The target is methylmalonyl-CoA epimerase from unclassified Candidatus Aminicenantes.

Target sequence: MSRIKGLDHIAVAVRDLEEALKIWQEKLGLILEKVEEVESEGIKVAHLRTPEGFTIELMTPLVSGSSLEKFLAQKGEGLHHLCFEVEDIDQWEEDLTSRGISFLPGYPKAGSRQTIIAFVHPRSMTGVLVEFAQPKGSK

Starting minibinder: NKMTIEEGLEKLKEFIEEVKDEFGISEEEIEALLESFVEEAKEAEDIEKNLKKYYSKLYKLMGIPNV

In silico complex, binder last:
Amino acid sequence: MSRIKGLDHIAVAVRDLEEALKIWQEKLGLILEKVEEVESEGIKVAHLRTPEGFTIELMTPLVSGSSLEKFLAQKGEGLHHLCFEVEDIDQWEEDLTSRGISFLPGYPKAGSRQTIIAFVHPRSMTGVLVEFAQPKGSK
Amino acid sequence: NKMTIEEGLEKLKEFIEEVKDEFGISEEEIEALLESFVEEAKEAEDIEKNLKKYYSKLYKLMGIPNV
Repeated sequence: MSRIKGLDHIAVAVRDLEEALKIWQEKLGLILEKVEEVESEGIKVAHLRTPEGFTIELMTPLVSGSSLEKFLAQKGEGLHHLCFEVEDIDQWEEDLTSRGISFLPGYPKAGSRQTIIAFVHPRSMTGVLVEFAQPKGSK
Repeated sequence: NKMTIEEGLEKLKEFIEEVKDEFGISEEEIEALLESFVEEAKEAEDIEKNLKKYYSKLYKLMGIPNV
């Protein structure tokens, strides 16, 4: 039986990572653990950690035409998605489908960061873009 | 029962209609995506696999990175 194990991360879309870090790292005091470039997606991600180890991801575009650039053009800076960790994403899909929530077509699939992921239409989640992720090697 | 090009196109169009307004996908982007799907599907051995590739392209237009 699969269920949500916890909140994996919250992702925030920003236009200028250096300026966003002045707010999130310097003013709020969150710990910058790493900055990574996800070349396959054309984005740069700063991983910020709360004292208890929860992750906030600040995402910024690396290249013109990335999916994130499309998001920023349409929605502006702000919350992009919530991601919940699940132990067994295939079982989770079955359970959610039985409750009237479907993954977007083509999911679950391998994500770019050692996970199997799925997104759900925001309309099914009260307007919030929600991701589920199973870490590879889980189960 | 292999998926036909027409069946794949219908599924792609149906999903585009479901998401285009909320995610601001332009008619020009939609037309280009559908034309490309049909052209690639003509030479594809597996239309369903081709369709999944085009869902991924659509998520890029929707602002959803594969992360």

All structures and binding effects here are computed predictions, and none was measured experimentally.

## Round 1: Y59D

Binder Tyr59, in helix 3, lies against target Leu104, Pro105 and Tyr107 and hydrogen-bonds to the Pro105 backbone. Y59D appears detrimental to predicted binding. Aspartate hydrogen-bonds to Tyr107 and forms a salt bridge with target Lys109, but this probably cannot replace the ring's coverage of Leu104 and Pro105.

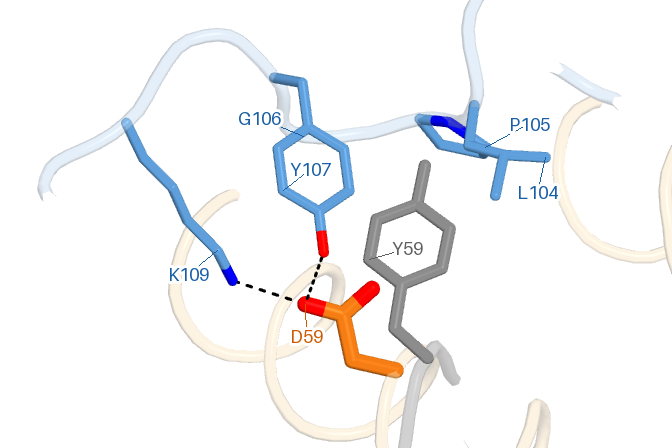
Y59D, with the old side chain gray, the new one orange, and target residues including Pro105, Tyr107 and Lys109 blue. The close-ups each come from a single predicted structure, whose polar contacts are dashed; the text follows the consensus of the predictions, so the two can differ.

## Round 2: P65V

Pro65, in the binder's C-terminal tail, rests on target His80. The prediction is that P65V leaves binding about the same, so it is not kept. Valine also reaches target Glu41, Met59 and Leu68, but neighbouring tail residues trade contacts, perhaps cancelling the gain.

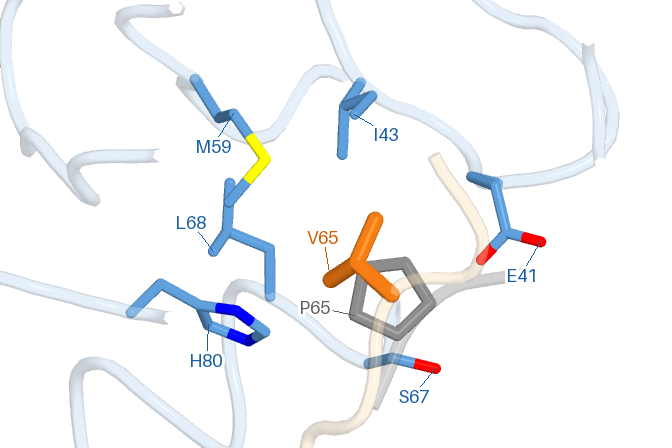
P65V among target Glu41, Met59, Leu68 and His80.

## Round 3: G63N

Binder Gly63, just beyond helix 3, hydrogen-bonds through its backbone to target His80. Once G63N is made, the binder is expected to grip far more loosely than the baseline. No reliable pose emerges. The tail may need a backbone conformation that glycine adopts most easily.

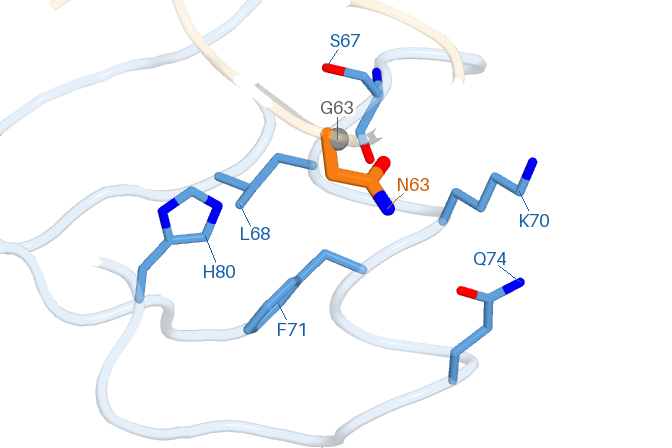
G63N near target Ser67, Leu68, Phe71 and His80.

## Round 4: G8A

Binder Gly8, in helix 1, has no consistent contact with the target. G8A appears inconsequential for predicted binding and is not kept. Alanine finds no lasting partner either, presumably because the position lies outside the interface.

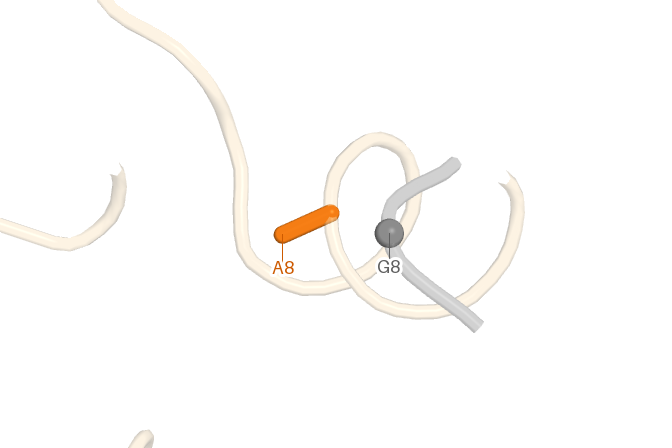
G8A, with no target residue near enough to draw.

## Round 5: G63V

G63V puts a branched side chain on the binder glycine whose backbone bonds to target His80. The computed verdict is much weaker binding, with no dependable placement. Since polar asparagine and nonpolar valine fare alike, the likely problem is having a side chain here at all.

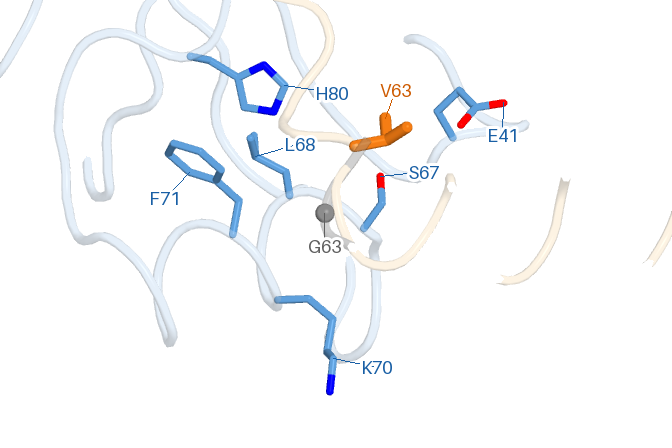
G63V laid onto the baseline's pose, near target Leu68, Phe71 and His80.

## Round 6: Y59L

Y59L swaps the binder ring spanning target Leu104, Pro105 and Tyr107 for a smaller hydrophobic group. With this edit, the modelled grip is looser than the baseline's. Leucine still touches Leu104 and Tyr107 but, like aspartate, loses both the packing and the hydrogen bond at Pro105. Hydrophobicity alone seems insufficient.

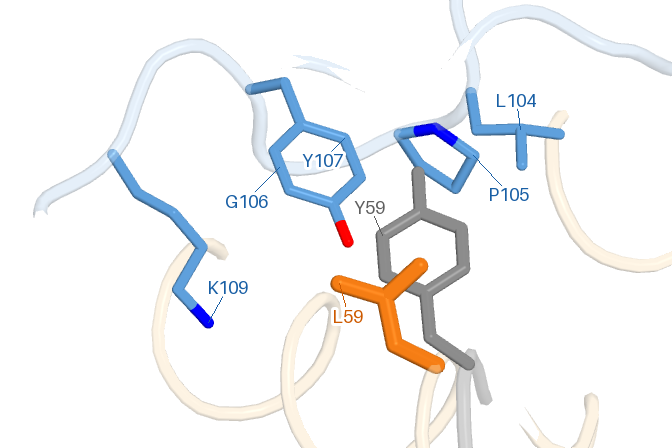
Y59L beside target Leu104, Pro105 and Tyr107.

## Round 7: E29F

Binder Glu29, in helix 2, forms a salt bridge with target Lys70. E29F appears severely detrimental to predicted binding. The pose is too uncertain to assign contacts, but phenylalanine cannot supply the negative charge, which suggests the ion pair matters.

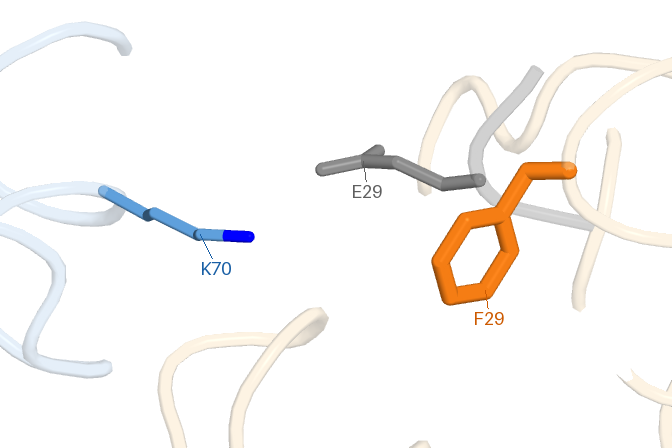
E29F next to target Lys70.

## Round 8: Y55N

Binder Tyr55, a helical turn before Tyr59, also leans on target Pro105. By prediction, Y55N makes the design bind far worse, and it cannot be placed with confidence. Aromatic rings stack well on proline, and a short amide is probably a poor substitute.

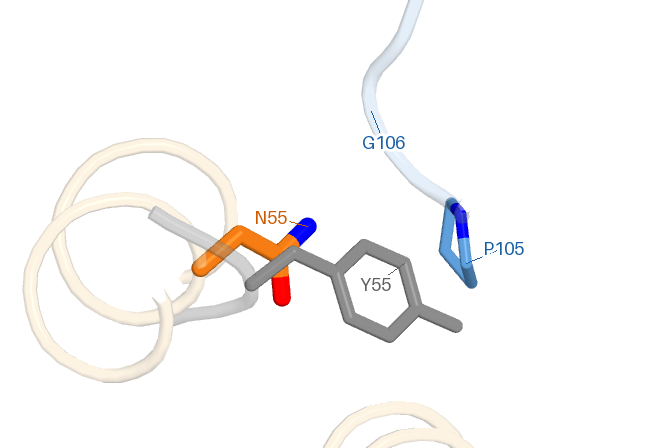
Y55N beside target Pro105 and Gly106.

## Round 9: E18L and K60D

Binder Glu18, in helix 1, grazes target His121 and Arg123, while binder Lys60, in helix 3, touches target Ser67. Once E18L and K60D are made, the predicted hold is weaker than the baseline's. Leu18 settles against target Pro105 and His121, but Asp60 sits near target Glu41. Repulsion may outweigh the added packing, though neither edit is tested alone.

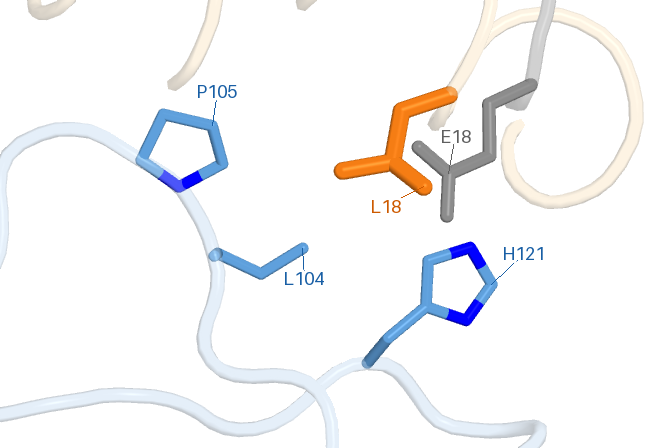
E18L with target Leu104, Pro105 and His121.

## Round 10: V67H

Val67, the binder's last residue, lies against target Arg113 and hydrogen-bonds to it through the backbone. V67H appears harmful to modelled binding. There is no trustworthy pose, so I can only suggest that a larger, polar ring fits poorly here.

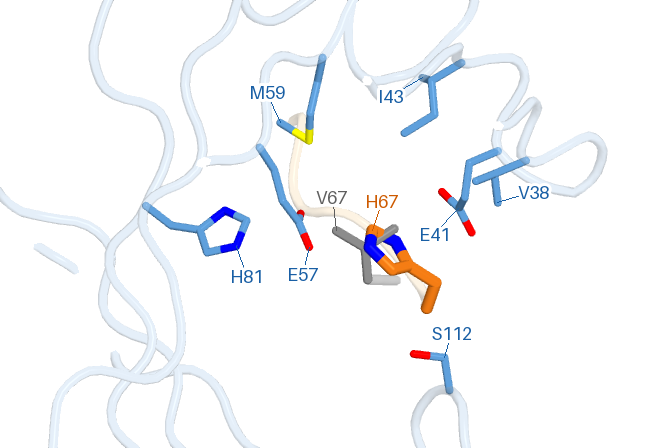
V67H near target Val38, Ile43, Glu57 and His81.

## Round 11: K49E and P65V

Binder Lys49, in helix 3, has no regular target partner, and binder Pro65 rests on target His80. Together, K49E and P65V are predicted to improve binding, and both enter the baseline.

Val65 nestles among target Glu41, Met59, Ser67, Leu68 and His80, while Glu49 still lacks a partner. P65V alone changed little, so K49E seems to contribute, alone or in combination. Its contacts do not explain how, although longer-range electrostatics is a possibility.

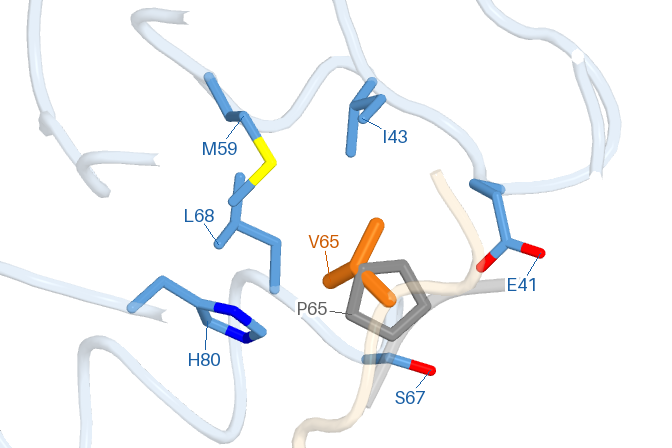
P65V among target Glu41, Met59, Ser67, Leu68 and His80.

## Round 12: Y55R

Y55R replaces the binder ring on target Pro105 with a long, charged side chain. Once it is made, the expected grip is far looser than the baseline's. Arginine still touches Pro105, and binder Asn66 loses a backbone hydrogen bond with target Ser112. That hardly explains so large a drop, but alongside Y55N it suggests the aromatic ring itself matters.

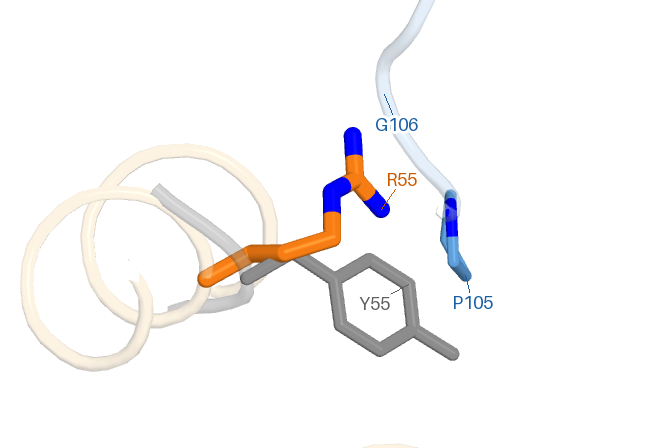
Y55R beside target Pro105 and Gly106.

## Round 13: V65Q

Binder Val65 occupies the pocket formed by target Glu41, Met59, Ser67, Leu68 and His80. V65Q appears detrimental to computed binding. Glutamine reaches target Ile43 and hydrogen-bonds to Ser67, but leaves Glu41. A longer, polar side chain probably suits this partly hydrophobic pocket less well.

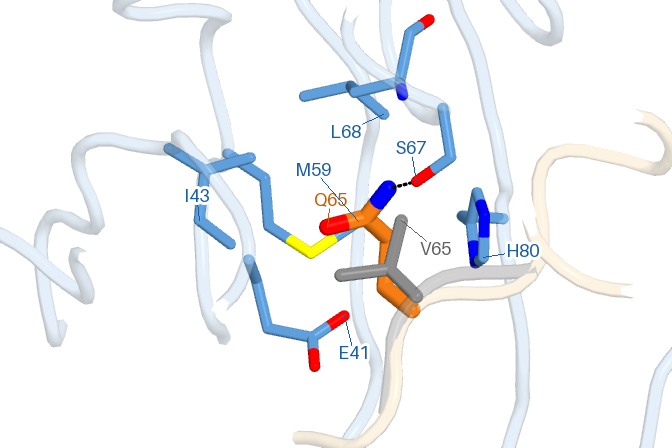
V65Q among target Ile43, Met59, Ser67 and Leu68.

## Round 14: N66E

Binder Asn66 touches target Tyr107 and Ile117, hydrogen-bonds to Tyr107, and uses its backbone to bond with target Glu41 and Ser112. The prediction for N66E is better binding, and it joins the baseline.

Glutamate keeps the Tyr107 and Ile117 contacts, reaches target Phe119 and forms a salt bridge with target Lys109. The backbone of binder Val67 also gains hydrogen bonds to target His9 and His81. These gains plausibly outweigh losing Ser112 and bringing a negative charge near Glu41.

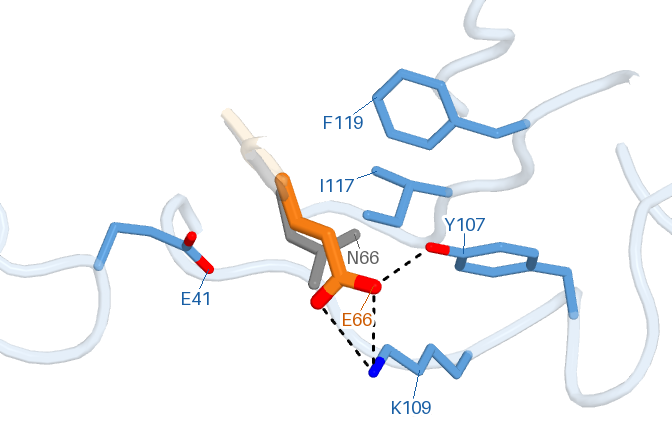
N66E with target Glu41, Tyr107, Lys109, Ile117 and Phe119.

## Round 15: F15L

Binder Phe15, in helix 1, covers target Leu104 and Pro105. Once F15L is made, the binder is predicted to grip more tightly than the baseline, so the edit is kept. Leucine touches only Pro105, but binder Glu18 now hydrogen-bonds to target His121, and binder Phe23 reaches target Lys75 and Leu129. The smaller residue may let the helix settle better, despite losing the binder's Glu22 salt bridge to target Arg123 and its Glu66 contact with target Phe119.

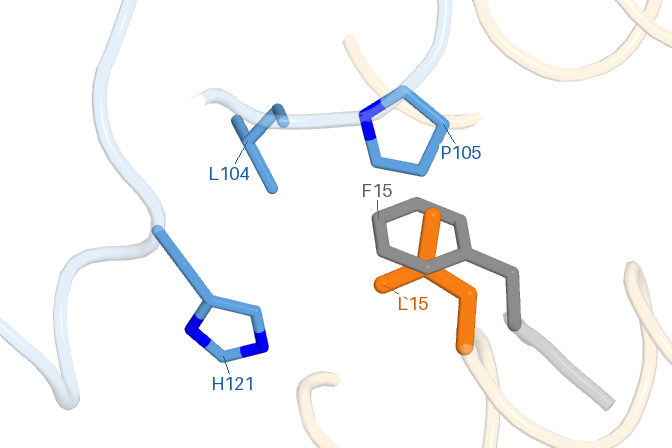
F15L near target Leu104, Pro105 and His121.

## Round 16: K60Q and V67K

Binder Lys60 only brushes target Ser67 and Lys70. Binder Val67 touches target Val38 and Arg113, with its backbone bonded to His9 and His81. K60Q and V67K together make the design bind worse in the prediction. Gln60 rests on Ser67. Lys67 pairs with target Glu57, but loses the histidine bonds and approaches positively charged Arg113. That exchange could explain the drop, though the edits are not separated.

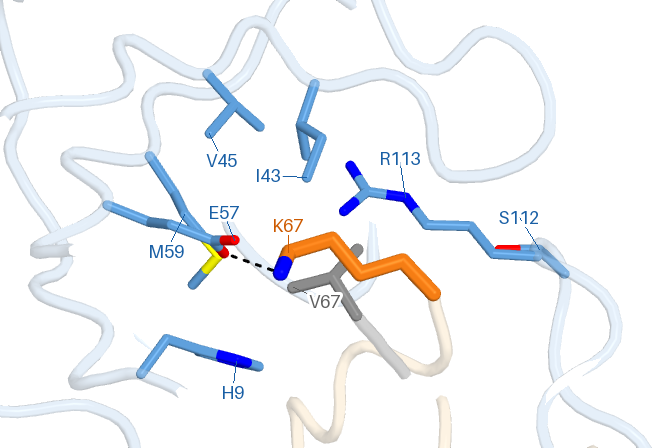
V67K near target His9, Ile43, Glu57 and Arg113.

## Round 17: V65L

V65L enlarges the binder valine lodged among target Glu41, Met59, Ser67, Leu68 and His80. It appears strongly detrimental to predicted binding. Leucine trades Ser67 for target Ile43, while binder Glu18 loses its hydrogen bonds to target His121 and Arg123. As with glutamine, the side chain may be too long, here perhaps shifting the whole binder.

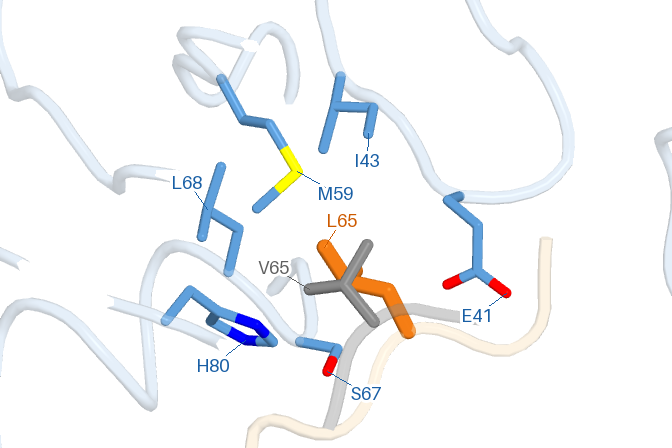
V65L among target Ile43, Met59, Leu68 and His80.

## What the target wants

The best design comes from round 15 and carries F15L, K49E, P65V and N66E. It is predicted to bind far better than the start, with a confidently modelled interface.

Final sequence: NKMTIEEGLEKLKELIEEVKDEFGISEEEIEALLESFVEEAKEAEDIEENLKKYYSKLYKLMGIVEV

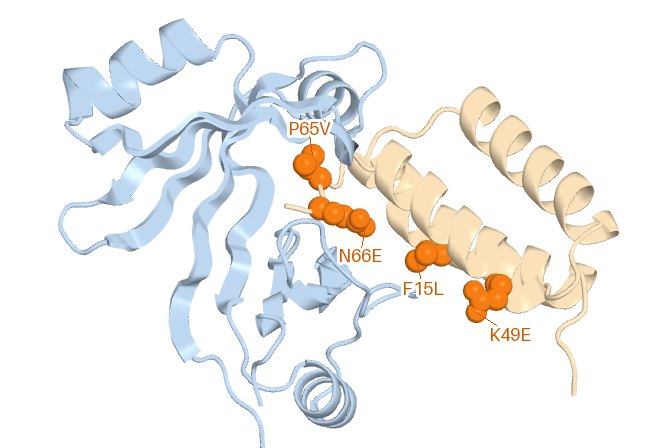
The final complex, with the target pale blue, the binder pale orange and the edited side chains as orange spheres.

The predictions favor tyrosines at binder positions 55 and 59 against target Pro105, with leucine preferred over phenylalanine at 15. They also favor keeping binder Glu29 opposite target Lys70. Binder Glu49 seems helpful alongside Val65, for reasons the contacts leave open.

In the tail, they favor glycine at 63 beside target His80, a compact residue such as valine at 65, glutamate at 66 facing target Lys109, and valine at 67 with its backbone bonded to target His9 and His81. They argue against removing either tyrosine ring or the charge at 29, adding a side chain at 63, and lengthening 65 or 67. A new salt bridge is no guarantee of better predicted binding when it costs existing packing and backbone hydrogen bonds.